Changing a minibinder against a methyltransferase domain

A tryptophan stands out on one of the target's helices, offering a broad indole ring to an 88-residue helical minibinder. The target is a methyltransferase type 11 domain-containing protein from jawed vertebrates. All structures and outcomes here are computed predictions, and real binding may differ.

Target sequence: MVTKIITQHLGHPKSTLMGWVTQSLMKQNNRFLEENAVRLCEIQADNTVLEVGFGPGLGLQEAVQYLTDPRGKLLGLDYSEYMHKVARERLRDHIGSEKVGFGPGLGLQEAVQYLTDPRGKLLGLDYSEYMHKVARERLRDHIASGKVRLFQGRVESIPLPACSVDKVYHCNCHLYWPDMRAGNAELLRVMRPGALMVSTLNLDYLRWGLSWGFLQGANVEPKPYLEALRAAGFTDVRLEEKYDKGRKFEAIFATAEK

Starting binder: SEDEKIKEMLEFFEKQIDIFSEEKKEIKEKREKGDDDGDIDLDLLEVNIAVAKEAFKVAAQAQKPFDTESQERVQDILDRMEDLLKAR

Folding the sequences together gives this model.
Amino acid sequence: MVTKIITQHLGHPKSTLMGWVTQSLMKQNNRFLEENAVRLCEIQADNTVLEVGFGPGLGLQEAVQYLTDPRGKLLGLDYSEYMHKVARERLRDHIGSEKVGFGPGLGLQEAVQYLTDPRGKLLGLDYSEYMHKVARERLRDHIASGKVRLFQGRVESIPLPACSVDKVYHCNCHLYWPDMRAGNAELLRVMRPGALMVSTLNLDYLRWGLSWGFLQGANVEPKPYLEALRAAGFTDVRLEEKYDKGRKFEAIFATAEK
Amino acid sequence: SEDEKIKEMLEFFEKQIDIFSEEKKEIKEKREKGDDDGDIDLDLLEVNIAVAKEAFKVAAQAQKPFDTESQERVQDILDRMEDLLKAR
């Protein structure tokens, strides 16, 4: 049943159900890309650092270790409006008084079983909230001390002053931004003159996801994002192919020249 | 071709399983050392494997029917994912 429903949605683009599966697959815990984004930022001990799309906090956990000066600050911003809105609307319309959101079926109940442990929740309803709960627990001591501060919000409206951030990193989060131009403009606004932004991605993995319909309607190629960064006013915008421990990845660099 | 597309799918998920297995090994070593994050990391890994399993089921369903070799590899991938999910 669930497999048949998912297969039908793969043949019918823009499905809200397949949107959840696709976004969850793309937000899989990828310590490798997070560690490399943090390393390539060249974080200094007294920097103010922003991660966009911090997920379960693996990048934040890595980055905070570089901030050994008391003046160092780490900021995280994350919000998945697409998945959050879709999950709530489906809960109200489809799974209101019912136990299964996609209708009866053995495969769906099997999937829900994997996602209903005490630290997880029903399929698609609380995935972002669970990730944010995990991040807060992981970084609890640093949040209590004021070293780390987490925001739930959109990249198009960052609750930070202009010219307040020394480094920005994210792992391929631009695919999820509803308005890439507005997001880039906000990042440029909060970055200090000369600040560096690093984005890591696995282009082969993204192309694979697109070819199988997991990323329906997404443009996974880097060129439009590079052009959008330049149009927003970033300089020294480039994409570099990198290797770490024999694994290929890509890094996008951009500088806030102002 | 369809045969090449199926083989590429199988190779991709076989590589993902190897990555999951290595991550699970590393997390178990953290738990043995008393690292508080070991249980959190294991819970996250199980969610990621469950999502990958659903993605694989969808991809595999779209490519039926399979030749005998590919059918055996599909079943092997499902068995390996289930083994990773059941063993703590």
């Amino acid at each position: 049943m669930v497999t048949k429903i998912i297969t039908q949605h793969l043949g019918h683009p823009k499905s809200t159900l397949m949107g959840w599966v696709t976004q969850s697959l793309m937000k899989q815990n990828n310590r490798f890309l997070e560690e490399n984004a943090v390393r390539l930022c060249e974080i200094q001990a007294d920097n103010t650092v922003l991660e966009v799309g911090f997920g379960p906090g693996l990048g934040l956990q890595e980055a905070v270790q570089y901030l050994t000066d008391p003046r160092g600050k780490l900021l995280g911003l994350d919000y998945s409006e697409y998945m959050h809105k879709v999950a709530r609307e489906r809960l109200r319309d489809h799974i209101g008084s019912e136990k299964v959101g996609f209708g009866p079926g053995l495969g769906l109940q099997e999937a829900v079983q994997y996602l209903t442990d005490p630290r997880g929740k029903l399929l698609g309803l609380d995935y972002s909230e669970y990730m944010h709960k995990v991040a807060r627990e992981r970084l609890r001591d640093h949040i209590a001390s004021g070293k780390v501060r987490l925001f739930q919000g959109r990249v198009e409206s960052i609750p930070l002053p202009a010219c307040s951030v020394d480094k920005v990193y994210h792992c391929n989060c631009h695919l999820y931004w509803p308005d890439m131009r507005a997001g880039n403009a906000e990042l440029l606004r909060v970055m200090r003159p000369g600040a560096l932004m690093v984005s890591t991605l696995n282009l082969d993995y993204l192309r694979w996801g697109l070819s199988w319909g997991f990323l329906q309607g997404a443009n996974v190629e880097p060129k439009p994002y590079l052009e959008a960064l330049r149009a927003a006013g970033f300089t020294d915008v480039r994409l570099e192919e990198k290797y770490d421990k024999g694994r290929k990845f890509e890094a996008i660099f951009a500088t806030a020249e102002k | 071709s369809e045969d090449e597309k199926i083989k590429e799918m199988l190779e991709f998920f076989e590589k993902q399983i190897d990555i999951f297995s290595e991550e699970k090994k590393e997390i178990k070593e953290k738990r043995e050392k008393g690292d508080d994050d070991g249980d959190i990391d294991l819970d996250l890994l199980e969610v990621n494997i469950a999502v990958a399993k659903e993605a694989f089921k969808v991809a595999a369903q779209a490519q039926k029917p399979f030749d005998t070799e590919s059918q055996e590899r599909v079943q092997d991938i499902l068995d390996r994912m289930e083994d990773l999910l059941k063993a703590r």

That tryptophan is the target's Trp212, and the binder starts with Lys5, Met9 and Gln63 against it. Binder Phe12 lies on target Tyr205 and Trp208, while binder Asp41 forms salt bridges with target Arg31 and Arg138. Each variant is made from the best design so far and compared with it.

For this binder, histidine in place of Ala52 is predicted to help binding. The alanine, on the second helix, only grazes the target's Gln28, whereas histidine lies against Leu25 and Tyr205 and hydrogen-bonds to the tyrosine. A polar ring probably suits a spot offering both a greasy surface and a hydroxyl. The binder shifts, bringing its Gln16, Ile19 and Ile40 onto the target. His52 is carried forward.

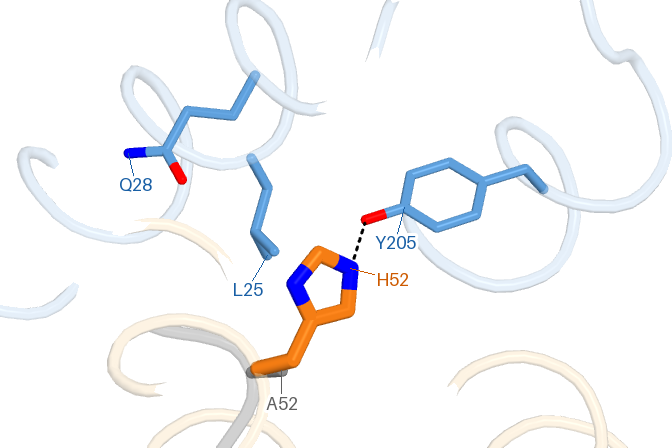
Histidine (orange) in place of Ala52 (gray), with target Leu25, Gln28 and Tyr205 (blue). The close-ups each come from a single predicted structure, whose polar contacts are dashed; the text counts only contacts that most of the models share.

With serine in place of Lys5, leucine in place of Asn48 and phenylalanine in place of Val58, the binder is expected to fall far behind the best design so far. The original side chains meet the target's Trp212, Gln28 and Phe214, respectively. The variant has no reliable placement on the target, so no single change can be blamed, and none is kept.

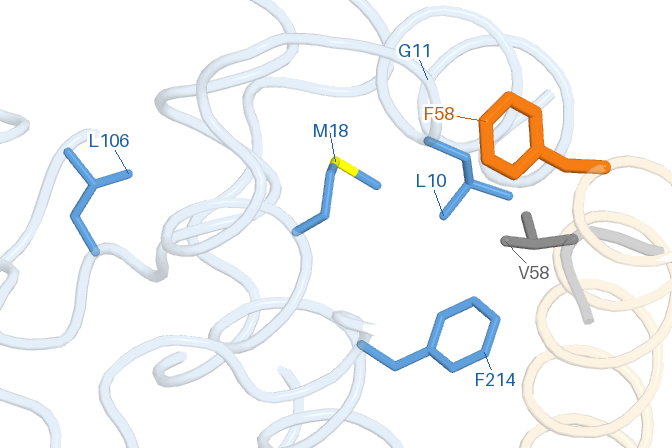
Phenylalanine in place of Val58, with target Met18, Leu106 and Phe214.

At a first look, tyrosine in place of Glu46 with aspartate in place of Val58 seems neutral for predicted binding. Glu46 only brushes the target's Arg119, and the tyrosine finds no lasting partner. Aspartate gives up valine's hydrophobic contact with target Phe214 and just reaches Lys4, while the binder moves and its Asn48 leaves target Gln28. These losses do not explain the level result. Neither change is kept.

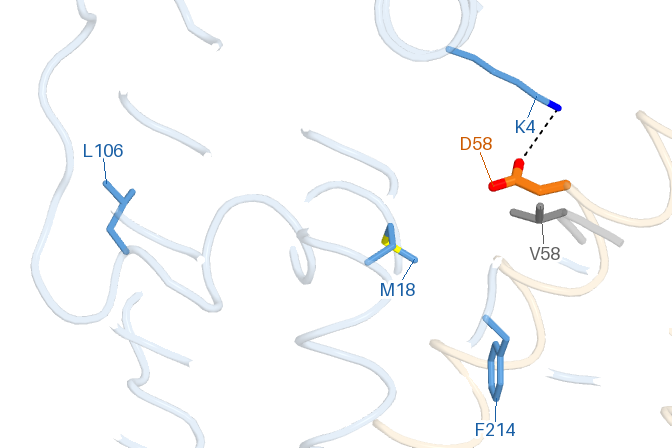
Aspartate in place of Val58, with target Lys4 and Phe214.

The form with arginine in place of Lys5 is predicted to grip the target about as tightly. Either long, positive side chain, reaching from the first helix, rests against the target's Trp212. The binder shifts, its His52 no longer lies against target Tyr205, and its Glu82 nears the like-charged target Asp117, apparently at little net cost. Lys5 stays.

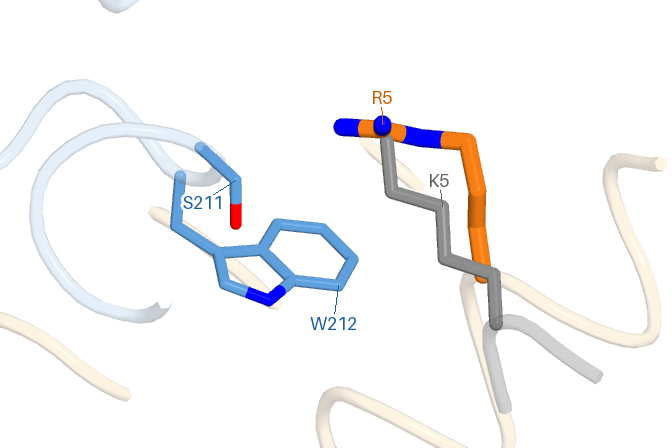
Arginine in place of Lys5, with target Ser211 and Trp212.

For this binder, serine in place of Ala62 makes little difference to predicted binding. Both small side chains only skim the target's Trp212, so the hydroxyl presumably has little to offer. The change is set aside.

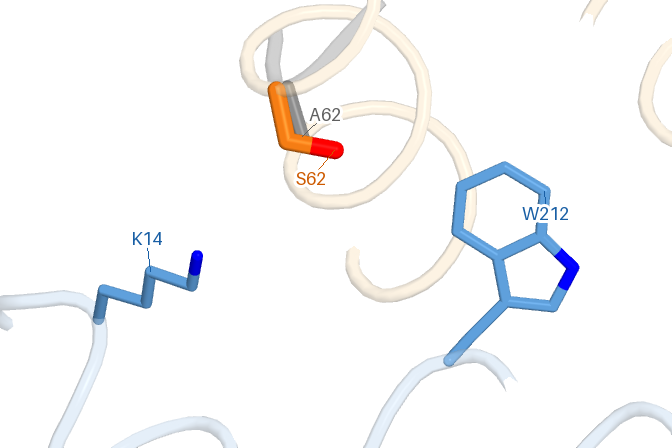
Serine in place of Ala62, with target Lys14 and Trp212.

With isoleucine in place of Glu54, the binder is expected to do far worse than the best design so far. The glutamate, on the second helix, makes only glancing contact with the target's Tyr114, yet the variant has no dependable bound position. The contacts do not account for so large a drop. Glu54 stays.

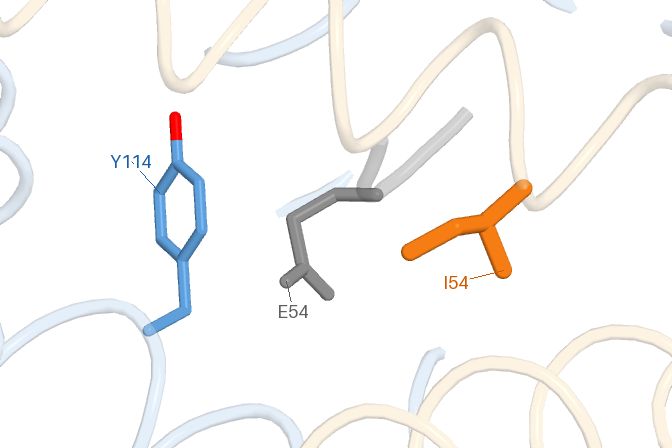
Isoleucine in place of Glu54, laid onto the earlier design's pose, with target Tyr114.

Aspartate in place of Leu44 seems to hurt predicted binding. Leucine nestles against the target's Pro56 and Met131, while aspartate hardly reaches Pro56 and Arg138. The binder moves, and its Asp37 loses a salt bridge to that arginine. A short, charged group is probably a poor match for this hydrophobic patch, and Leu44 stays.

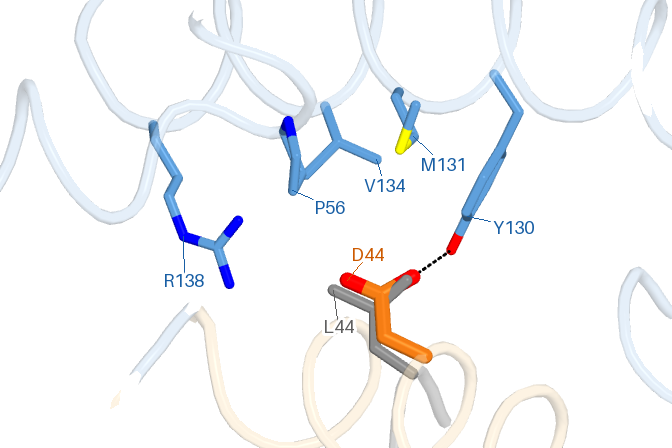
Aspartate in place of Leu44, with target Pro56, Met131 and Arg138.

The form with arginine in place of Lys5 and isoleucine in place of Val47 is predicted to grip more tightly. Arg5 keeps the contact with target Trp212. Valine touches the target's Leu122 and Leu123, while the longer isoleucine reaches Leu122, Tyr127 and Tyr130. Since arginine alone was neutral on the same design, the gain probably comes from isoleucine filling this nonpolar region better. Both changes are carried forward.

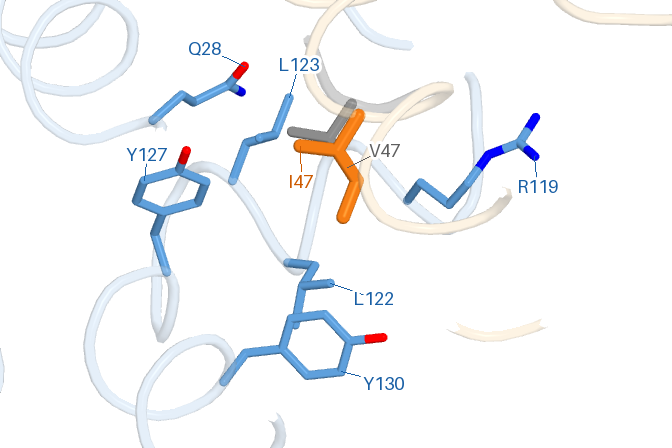
Isoleucine in place of Val47, with target Leu122, Leu123, Tyr127 and Tyr130.

For this binder, glutamine in place of Ala59 is predicted to hinder binding. Like alanine, it sits against the target's Trp212, and it adds a hydrogen bond to that residue's backbone. The binder shifts, but the contacts give no clear reason for the loss. Ala59 stays.

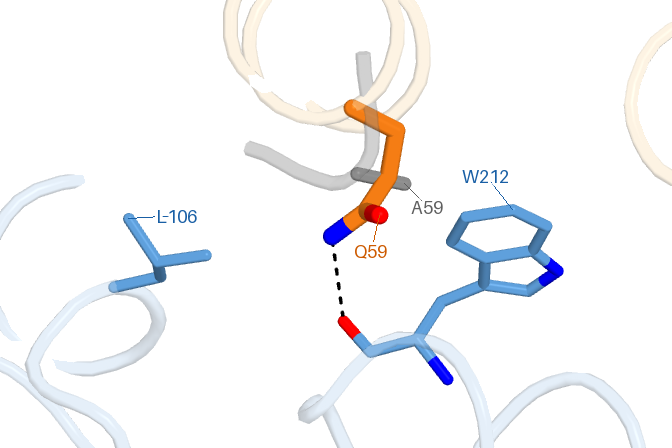
Glutamine in place of Ala59, with target Leu106 and Trp212.

With isoleucine in place of Glu54, now alongside Arg5 and Ile47, the binder is expected to trail the best design so far by a wide margin. Here the glutamate has no consistent target partner, yet replacing it again leaves the binding position uncertain. A charged side chain may matter for solvent exposure or helix stability, though the contacts cannot say. The change is dropped.

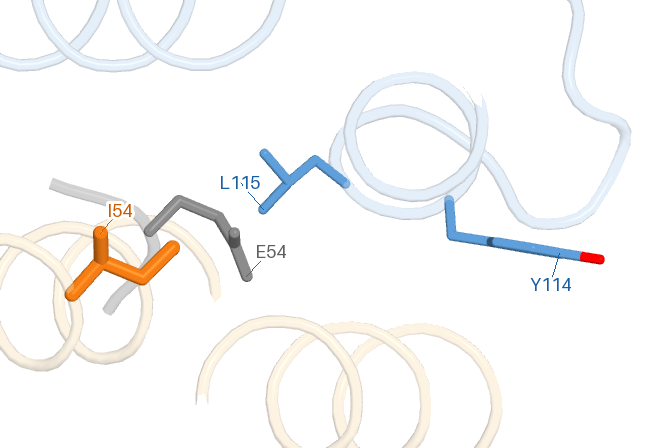
Isoleucine in place of Glu54, with target Tyr114 and Leu115.

Methionine in place of Asp37 seems to help predicted binding. Aspartate, near the start of the second helix, hydrogen-bonds to the target's Gln61 and forms a salt bridge with Arg138. Methionine instead lies along Glu137 and Arg138, where its flexible chain may suit their aliphatic stems. The binder shifts, and its Asp36 gains a salt bridge with target Arg140. Met37 is carried forward.

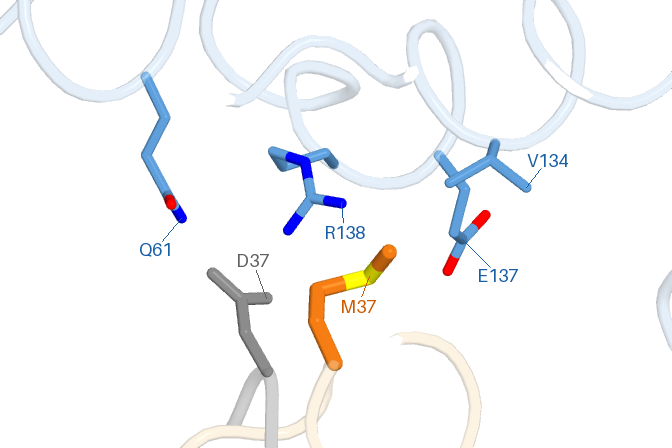
Methionine in place of Asp37, with target Gln61, Glu137 and Arg138.

The form with glutamine in place of Ala59, serine in place of Ala62 and phenylalanine in place of Gln63 is predicted to hold the target more tightly. Gln59 stays against the target's Trp212 and this time hydrogen-bonds to Trp208. Ser62 loosens alanine's contact with Trp212, while Phe63 sets an aromatic ring against it. As the binder shifts, its Glu23 forms a salt bridge with target Arg31 and its Lys30 settles against that arginine, although its Leu44 leaves target Pro56. Phe63 is untested alone and the others were tested on earlier designs, so the credit goes to the combination. All three are carried forward.

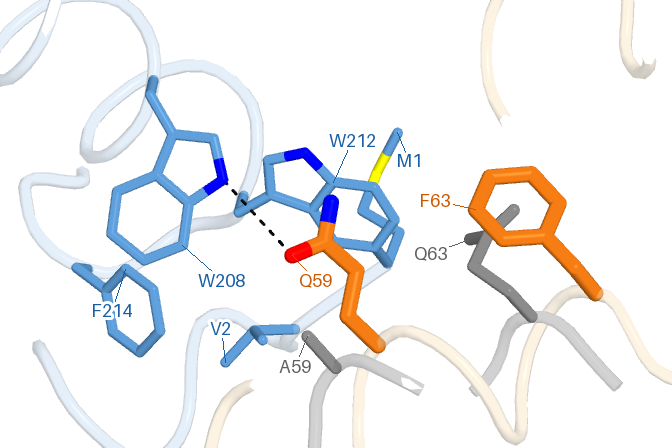
Glutamine in place of Ala59 and phenylalanine in place of Gln63, with target Trp208, Trp212 and Phe214.

For this binder, methionine in place of Gln59 is expected to weaken binding. Methionine touches the target's Trp208, Trp212 and Phe214 but lacks glutamine's hydrogen bond to Trp208. The binder moves, and its Glu23 and Lys30 leave target Arg31. That particular hydrogen bond may help set the binder's position, since glutamine bonded to the Trp212 backbone was no help earlier. Gln59 stays.

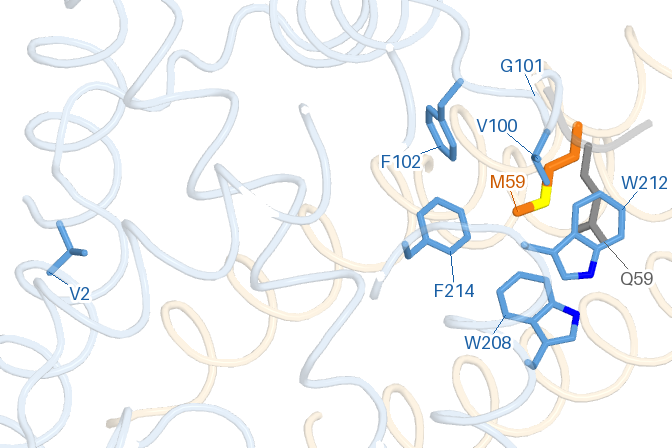
Methionine in place of Gln59, with target Trp208, Trp212 and Phe214.

With tyrosine in place of Met37, the binder is predicted to fall well short of the best design so far. Tyrosine keeps the contacts with target Glu137 and Arg138 and adds a hydrogen bond to the Glu137 backbone. However, the binder shifts, losing its Asp36 salt bridge to target Arg140 and the close fit of its Glu23 and Ile47 against target Arg31 and Leu123. The rigid ring may be too bulky here. Met37 stays.

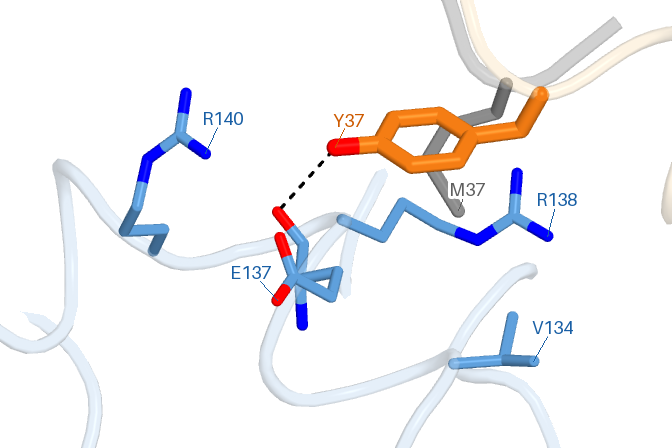
Tyrosine in place of Met37, with target Glu137, Arg138 and Arg140.

Leucine in place of Ile27, alanine in place of Ile40 and leucine in place of Val58 together seem to hurt predicted binding. Position 27 still only grazes the target's Arg31, position 40 still meets Val134, and position 58 trades Pro104 for Ile6. The shifted binder gains contacts with target Pro56, Tyr127 and Trp208, but its Glu23 and Lys30 lose Arg31, which may outweigh them. The changes cannot be judged separately, and none is kept.

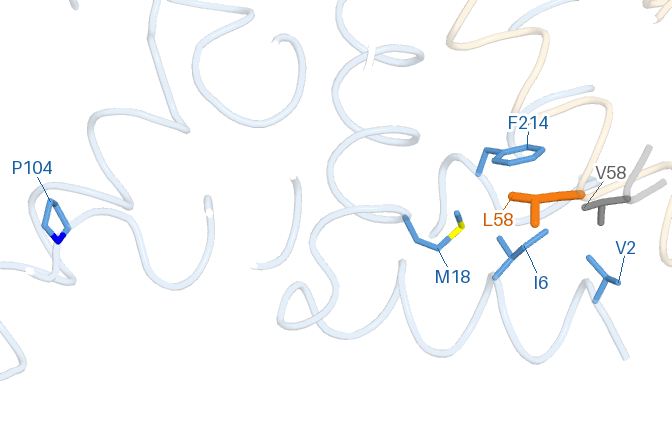
Leucine in place of Val58, with target Ile6 and Pro104.

The best design overall carries Arg5, Met37, Ile47, His52, Gln59, Ser62 and Phe63. It is predicted to bind far better than the starting binder, and its interface is modelled with confidence.

Final binder: SEDERIKEMLEFFEKQIDIFSEEKKEIKEKREKGDDMGDIDLDLLEINIAVHKEAFKVQAQSFKPFDTESQERVQDILDRMEDLLKAR

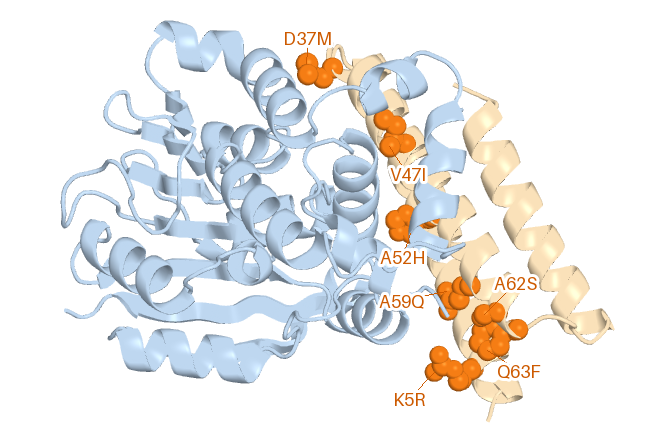
The final complex, with the target in pale blue, the binder in pale orange and the side chains that differ from the start as orange spheres.

Against this target, the predictions favor a hydrophobic face on the second helix: leucine at binder position 44 against target Trp20, Tyr130 and Met131, and isoleucine at 47 against Trp20, Leu122 and Leu123. They favor flexible methionine at 37 along target Glu137 and Arg138, and histidine at 52, hydrogen-bonded to target Tyr205. Around target Trp208 and Trp212, the best arrangement keeps binder Phe12 and Phe13 and takes Gln59, Ser62 and Phe63 as a set. Acidic side chains at binder positions 23, 36, 41 and 46 pair with the target's arginines.

The predictions argue against aspartate at binder position 44, tyrosine at 37, isoleucine in place of Glu54 and, at 59, methionine or glutamine introduced alone. They also suggest distrusting a new local contact when it comes at the cost of salt bridges elsewhere.